# Fitting a helical minibinder to the strands of an archease

A site made mostly of β-strands poses a mixed chemical problem. Nonpolar side chains lie among polar and charged ones, and a binder must cover the former without stripping water from the latter and offering nothing in return. Here the target is an archease domain-containing protein from Nitrososphaeria, and the binder is an 87-residue minibinder that meets it mainly through its second and third helices. All structures and outcomes below are computed predictions, not measurements, and real binding may differ.

Target sequence: MFLDSVEYLDHMTDAYLRIRGQTMNEAFEYSAMGLVNIMYDIENIEKKQQIPIFAEGDELENLLFDWLDKILLMMLIDKVIFSKFKIEITFDESSNRYLLTGYGEGELVDISKHELKVEIKGITYHEMKILNYKDTNETIIEYIVDL

Starting binder: MDARELMEAIYDRIEEQDDSLRKAALAVLEVMIDVYENADELGPESARIQMRSFPEILHLLKRVYGDKDAELAELLDEAIAAVEEEQ

Edits always name binder residues. Each mutant is built on the running best, initially the starting design, and compared with it.

## I49->F/R52->N

In helix 3, binder I49 rests against target D78, and binder R52 forms a salt bridge with the same aspartate. With both replaced, the modelled interface deteriorates. The mutant has no reliably predicted placement, so new contacts cannot be read. The lost charge pair or the bulkier ring could be responsible.

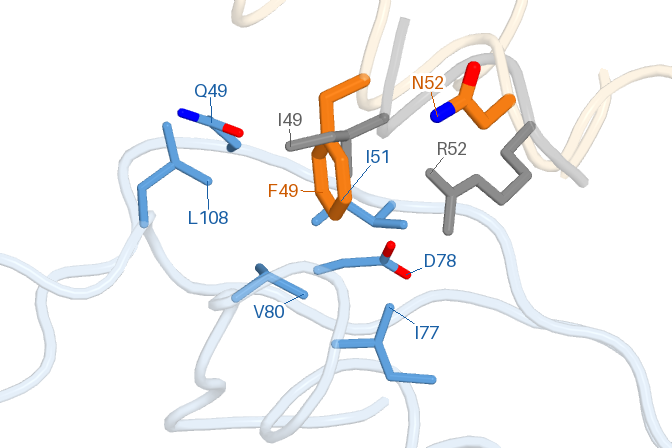
I49->F/R52->N near target Q49, I51, D78 and L108, with old side chains gray, new ones orange and target residues blue. Each close-up shows one of several predicted models, with close polar atoms joined by dashes; the text follows the consensus of the predictions, so the two can differ.

## M32->L/R63->W

Binder M32 only grazes target P52, while binder R63 pairs with target E56 and lies near the like-charged target R97. This mutant is a far poorer predicted binder, with no dependable docking. Losing the salt bridge is a plausible cause, but the two edits cannot be separated.

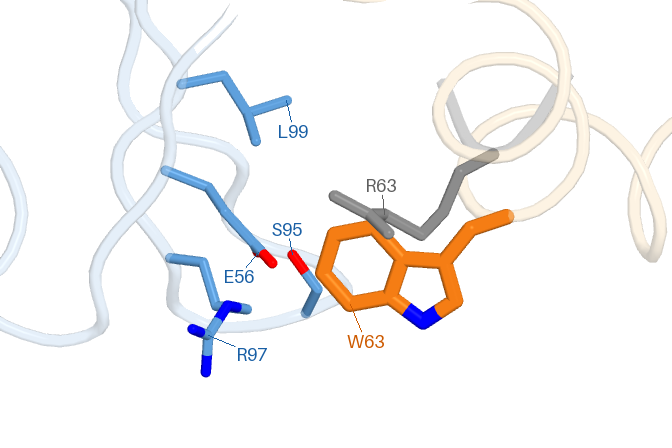
R63->W with target E56, S95, R97 and L99.

## V31->N

Binder V31, in helix 2, nestles against target Q50, P52 and Y103. With asparagine there, the modelled interaction gets much weaker, and the binder's position becomes uncertain. An amide probably pays to shed its water in a spot that suits a compact hydrocarbon.

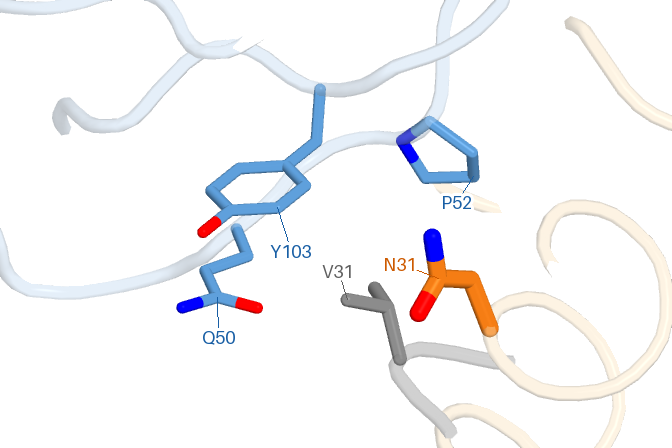
V31->N with target Q50, P52 and Y103.

## E56->T

Binder E56 lies against the ring of target F54. Threonine leaves the modelled interface about as good as before. It still touches that ring, although binder V28 loses target T101. The contact apparently needs no negative charge. The edit is not kept.

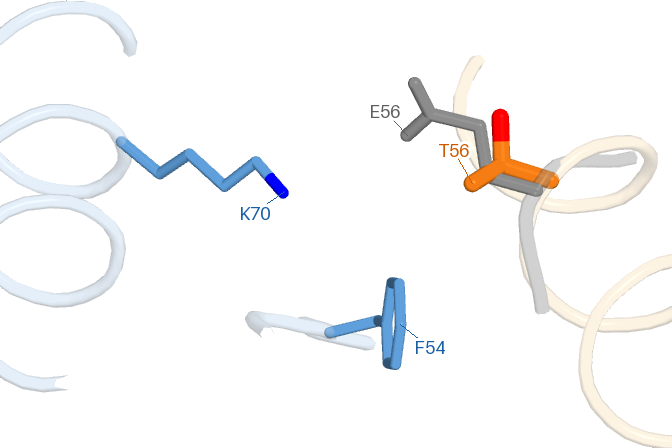
E56->T with target F54 and K70.

## F54->Y

The binder's own F54, in helix 3, covers target P52. The tyrosine mutant is a better predicted binder and becomes the running best.

The ring stays on the proline, a common partner for aromatics. Elsewhere, binder L21, V28 and I49 gain target T101, P52 and L108, respectively. Binder V28 leaves target T101, binder I49 leaves target D78, and binder Q50 loses its hydrogen bond to target Q49. The hydroxyl has no evident partner, so the benefit may come from this resettling.

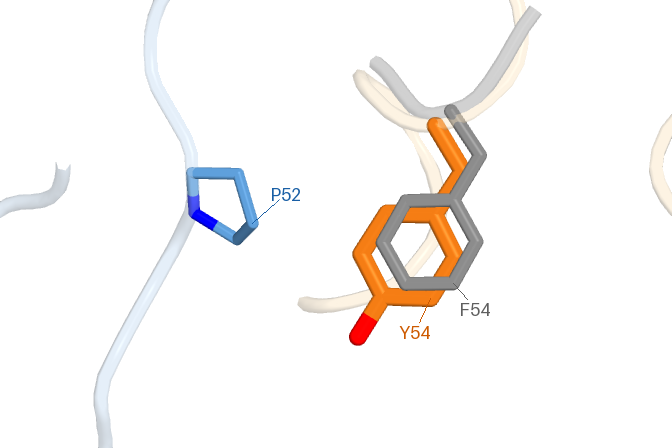
Binder F54->Y with target P52.

## S20->P/V31->N

Binder S20, in a loop, touches target T90, and binder V31 sits by target Q50, P52 and Y103. The double mutant is expected to be a much weaker binder. No trustworthy complex emerges. Since V31->N was very damaging alone, this says little about the proline.

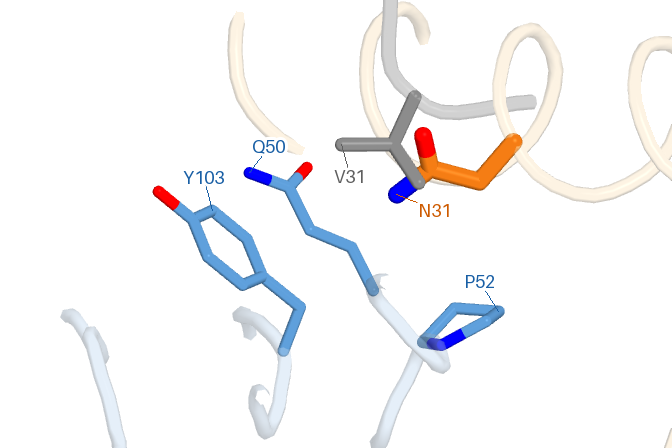
V31->N with target Q50, P52 and Y103.

## S53->A

Binder S53 hydrogen-bonds to the backbone of target P52. When its hydroxyl is removed, the modelled interaction gets weaker. Alanine only brushes the proline, and several contacts revert to the starting pattern, with binder L21 and I49 losing target T101 and L108. The hydrogen bond probably helps hold this arrangement.

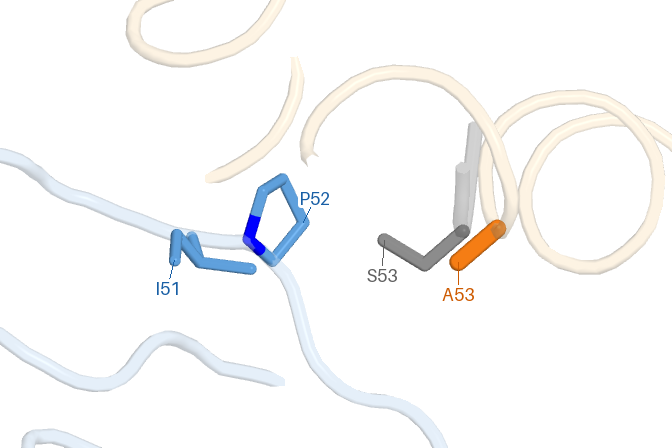
S53->A with target I51 and P52.

## L60->F

Binder L60, further along helix 3, touches target F54 and L99. Phenylalanine makes this a poorer predicted binder. The ring keeps both partners and reaches target T101, but binder S53 loses its backbone hydrogen bond. In these surroundings, the extra bulk may nudge the helix out of place.

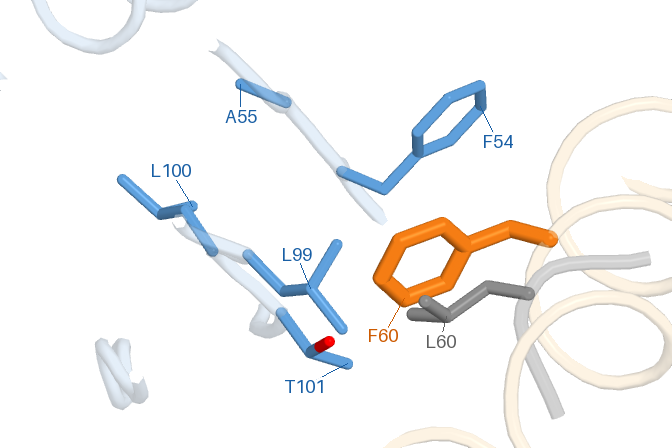
L60->F with target F54, L99 and T101.

## V31->S

Binder V31, against target Q50, P52 and Y103, now becomes serine. The modelled interface deteriorates sharply, and the prediction settles on no clear binding mode. Serine is smaller than valine and asparagine slightly larger, so their shared polarity is the likelier problem.

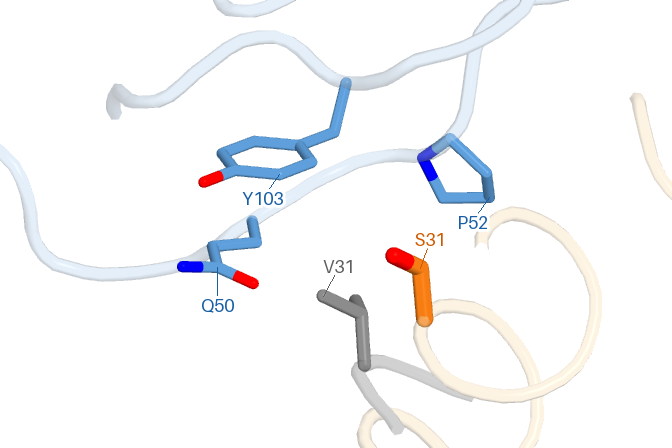
V31->S with target Q50, P52 and Y103.

## A24->S

Binder A24, in helix 2, faces target E88 and T101. The serine mutant is expected to bind about equally well and is not kept. It retains E88 and hydrogen-bonds to both the backbone and side chain of T101. Those bonds may merely repay the cost of taking the hydroxyl out of water.

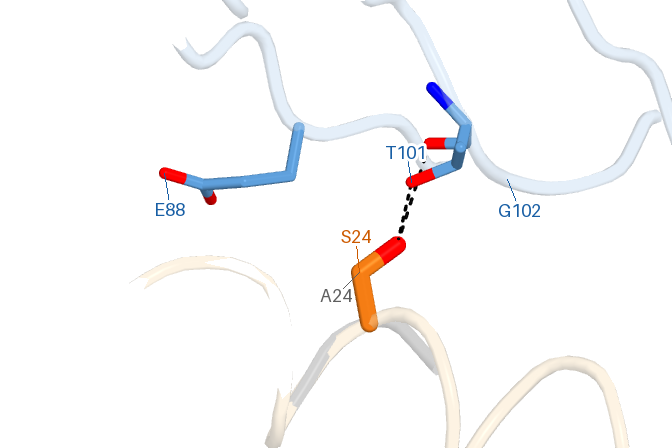
A24->S with target E88, T101 and G102.

## I57->F

Binder I57, in helix 3, contacts target P52 and F54. With phenylalanine, the modelled interface improves, and this mutant becomes the running best. The new ring favors target F54, which also gains binder V28 and S53 as neighbors while losing binder L60. Aromatic packing around that target ring is a likely reason.

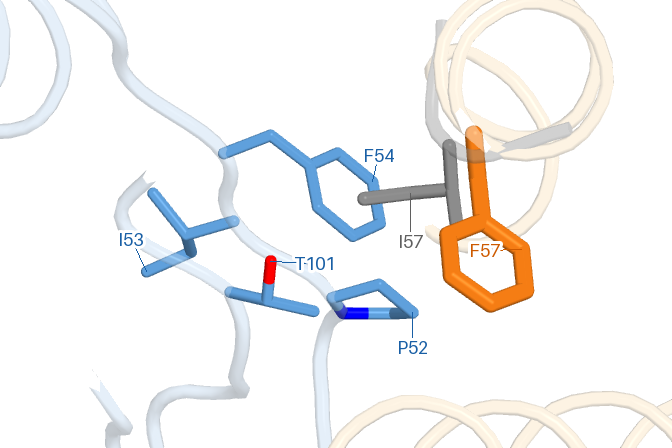
I57->F with target P52, I53, F54 and T101.

## R63->Y

Binder R63 forms a salt bridge with target E56. Changing it alone to tyrosine makes the modelled interaction much weaker. Tyrosine touches and hydrogen-bonds to target S95, but that appears a poor substitute for the charge pair. The earlier tryptophan mutant fits this reading too.

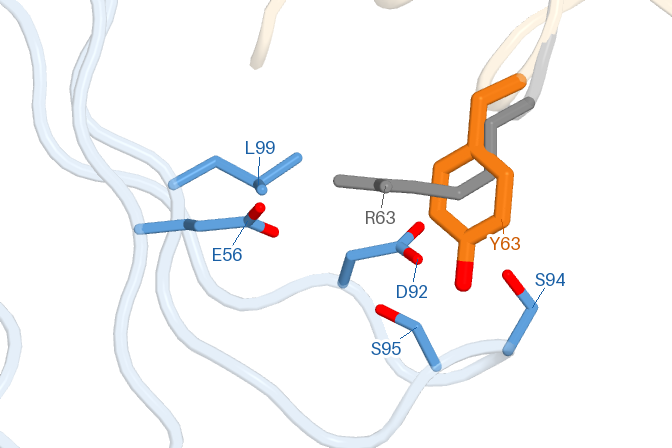
R63->Y with target E56, S95 and L99.

## L60->F beside F57

With binder F57 in place, binder L60 touches only target L99. This time the phenylalanine mutant is expected to be a stronger binder, and it becomes the running best.

The ring spans target F54, E56, L99 and T101. Binder S20 and M32 gain target T90 and P52, and binder Q50 hydrogen-bonds to the backbone of target Q50, while binder V28, V31 and Q50 lose target F54, P52 and I51, respectively. Only I57->F distinguishes this background from the earlier attempt. It may have opened a gap that the larger residue fills.

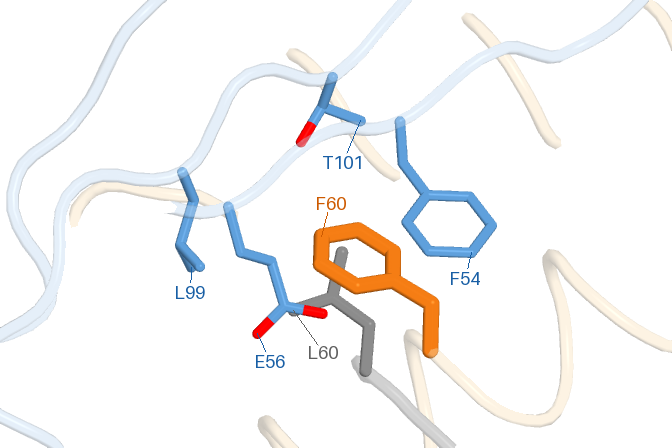
L60->F with target F54, E56, L99 and T101.

## E45->Q/F60->T

Binder E45 has no lasting target contact, whereas binder F60 lies across target F54, E56, L99 and T101. Editing both gives a far poorer predicted binder. Binder Q45 remains unengaged, and T60 retains only target L99. Other contacts reshuffle, including a new salt bridge from binder E56 to target K70. The lost ring is the likelier cause, though this mutant does not isolate it.

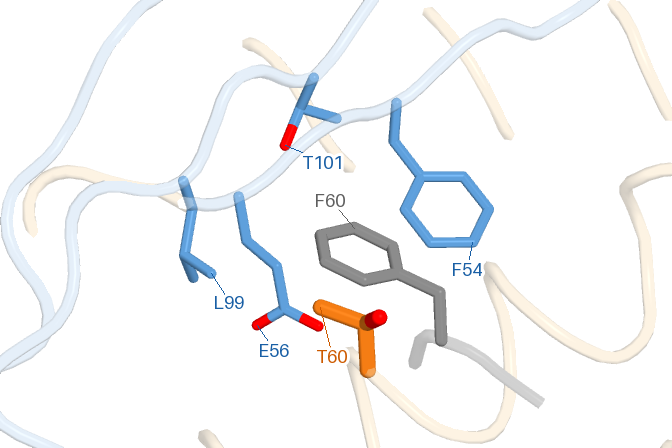
F60->T with target F54, E56, L99 and T101.

## V31->I

Binder V31 now touches target Q50 and Y103. On adding one carbon to make isoleucine, the modelled interface deteriorates. The partners are unchanged, so contacts do not explain the result. Together with the polar substitutions, it suggests a preference for valine's size as well as its nonpolar character.

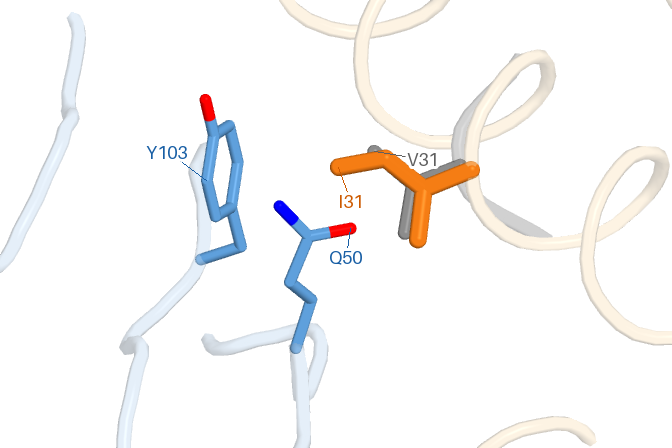
V31->I with target Q50 and Y103.

## A27->E/S53->A

Binder A27, in helix 2, has no persistent partner, and binder S53 now merely skims target I51 and P52. The modelled interaction gets stronger, and both edits enter the running best.

Binder E27 forms a salt bridge with target K86, while A53 stays as marginal as the serine was. The charge pair probably helps, and the serine no longer had a hydrogen bond to lose. Neither edit is tested alone in this background, so the credit remains shared.

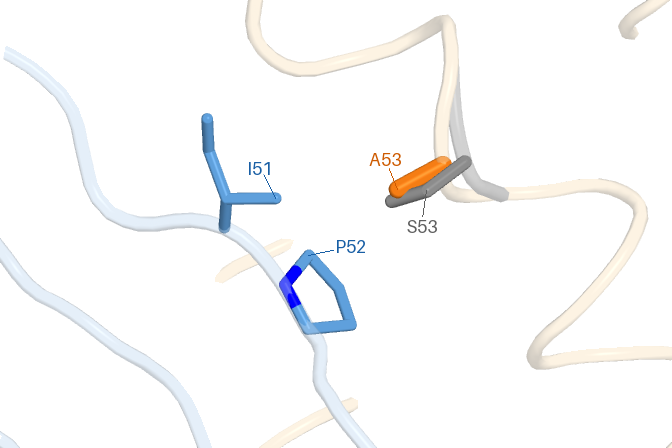
S53->A with target I51 and P52.

## A24->G

Binder A24 sets its methyl group against target E88 and T101. With glycine, the modelled interaction is essentially unchanged, and the edit is not kept. Contact with both residues becomes faint, and binder F57 and F60 lose target T101. A new hydrogen bond from binder S20 to target T90 may compensate.

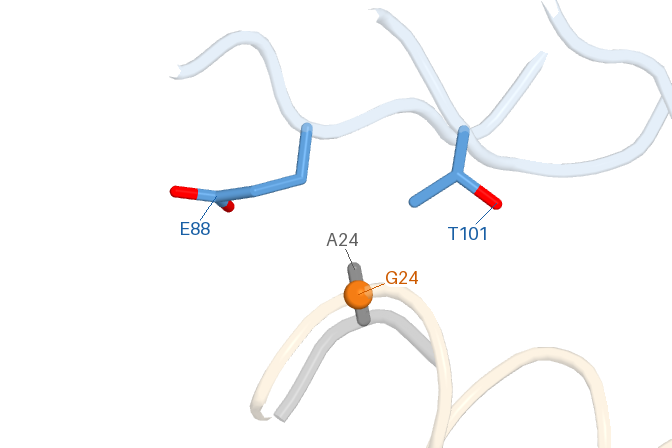
A24->G with target E88 and T101.

## D34->N

Binder D34, in helix 2, makes no sustained contact with the target. The asparagine mutant is neither a better nor a poorer predicted binder and is not kept. It also finds no partner, so charge here probably matters little.

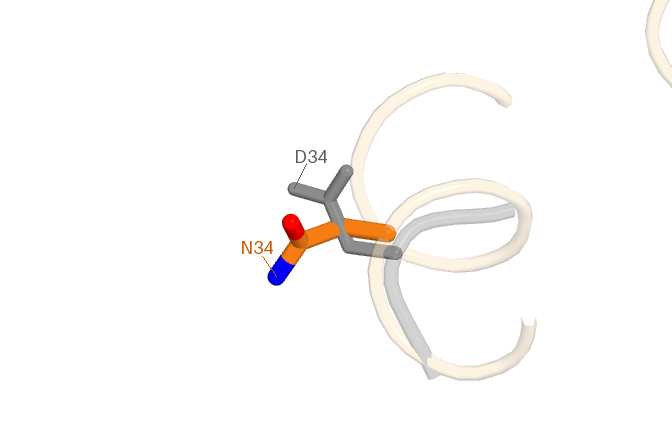
D34->N, with no target residue close enough to be drawn.

## The resulting design

The overall best carries A27->E/S53->A/F54->Y/I57->F/L60->F. It is expected to be a much stronger binder than the start, and its interface is predicted with confidence.

Final binder: MDARELMEAIYDRIEEQDDSLRKAALEVLEVMIDVYENADELGPESARIQMRAYPEFLHFLKRVYGDKDAELAELLDEAIAAVEEEQ

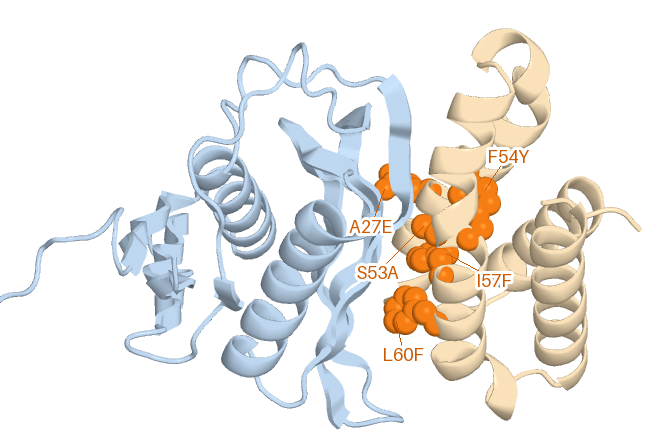
The final complex, with the target pale blue, the binder pale orange and side chains that differ from the start as orange spheres.

## What this target wants

The predictions favor aromatic side chains along binder helix 3: tyrosine at 54 over target P52, and phenylalanines at 57 and 60 around target F54, L99 and T101. The ring at 60 is favored only with the one at 57 present. On helix 2, they favor valine at 31, against target Q50 and Y103, over either polar residue or the larger isoleucine.

Around this core, the favored design pairs binder R63 with target E56 and binder E27 with target K86, the latter tested only alongside S53->A. Binder position 24 tolerates the small residues tried, and positions 34 and 56 each accept a neutral replacement.

The predictions argue against an aromatic in place of binder R63, against changing binder I49 and R52 together to phenylalanine and asparagine, and against removing the binder's S53 hydroxyl while it still bonds to the target backbone.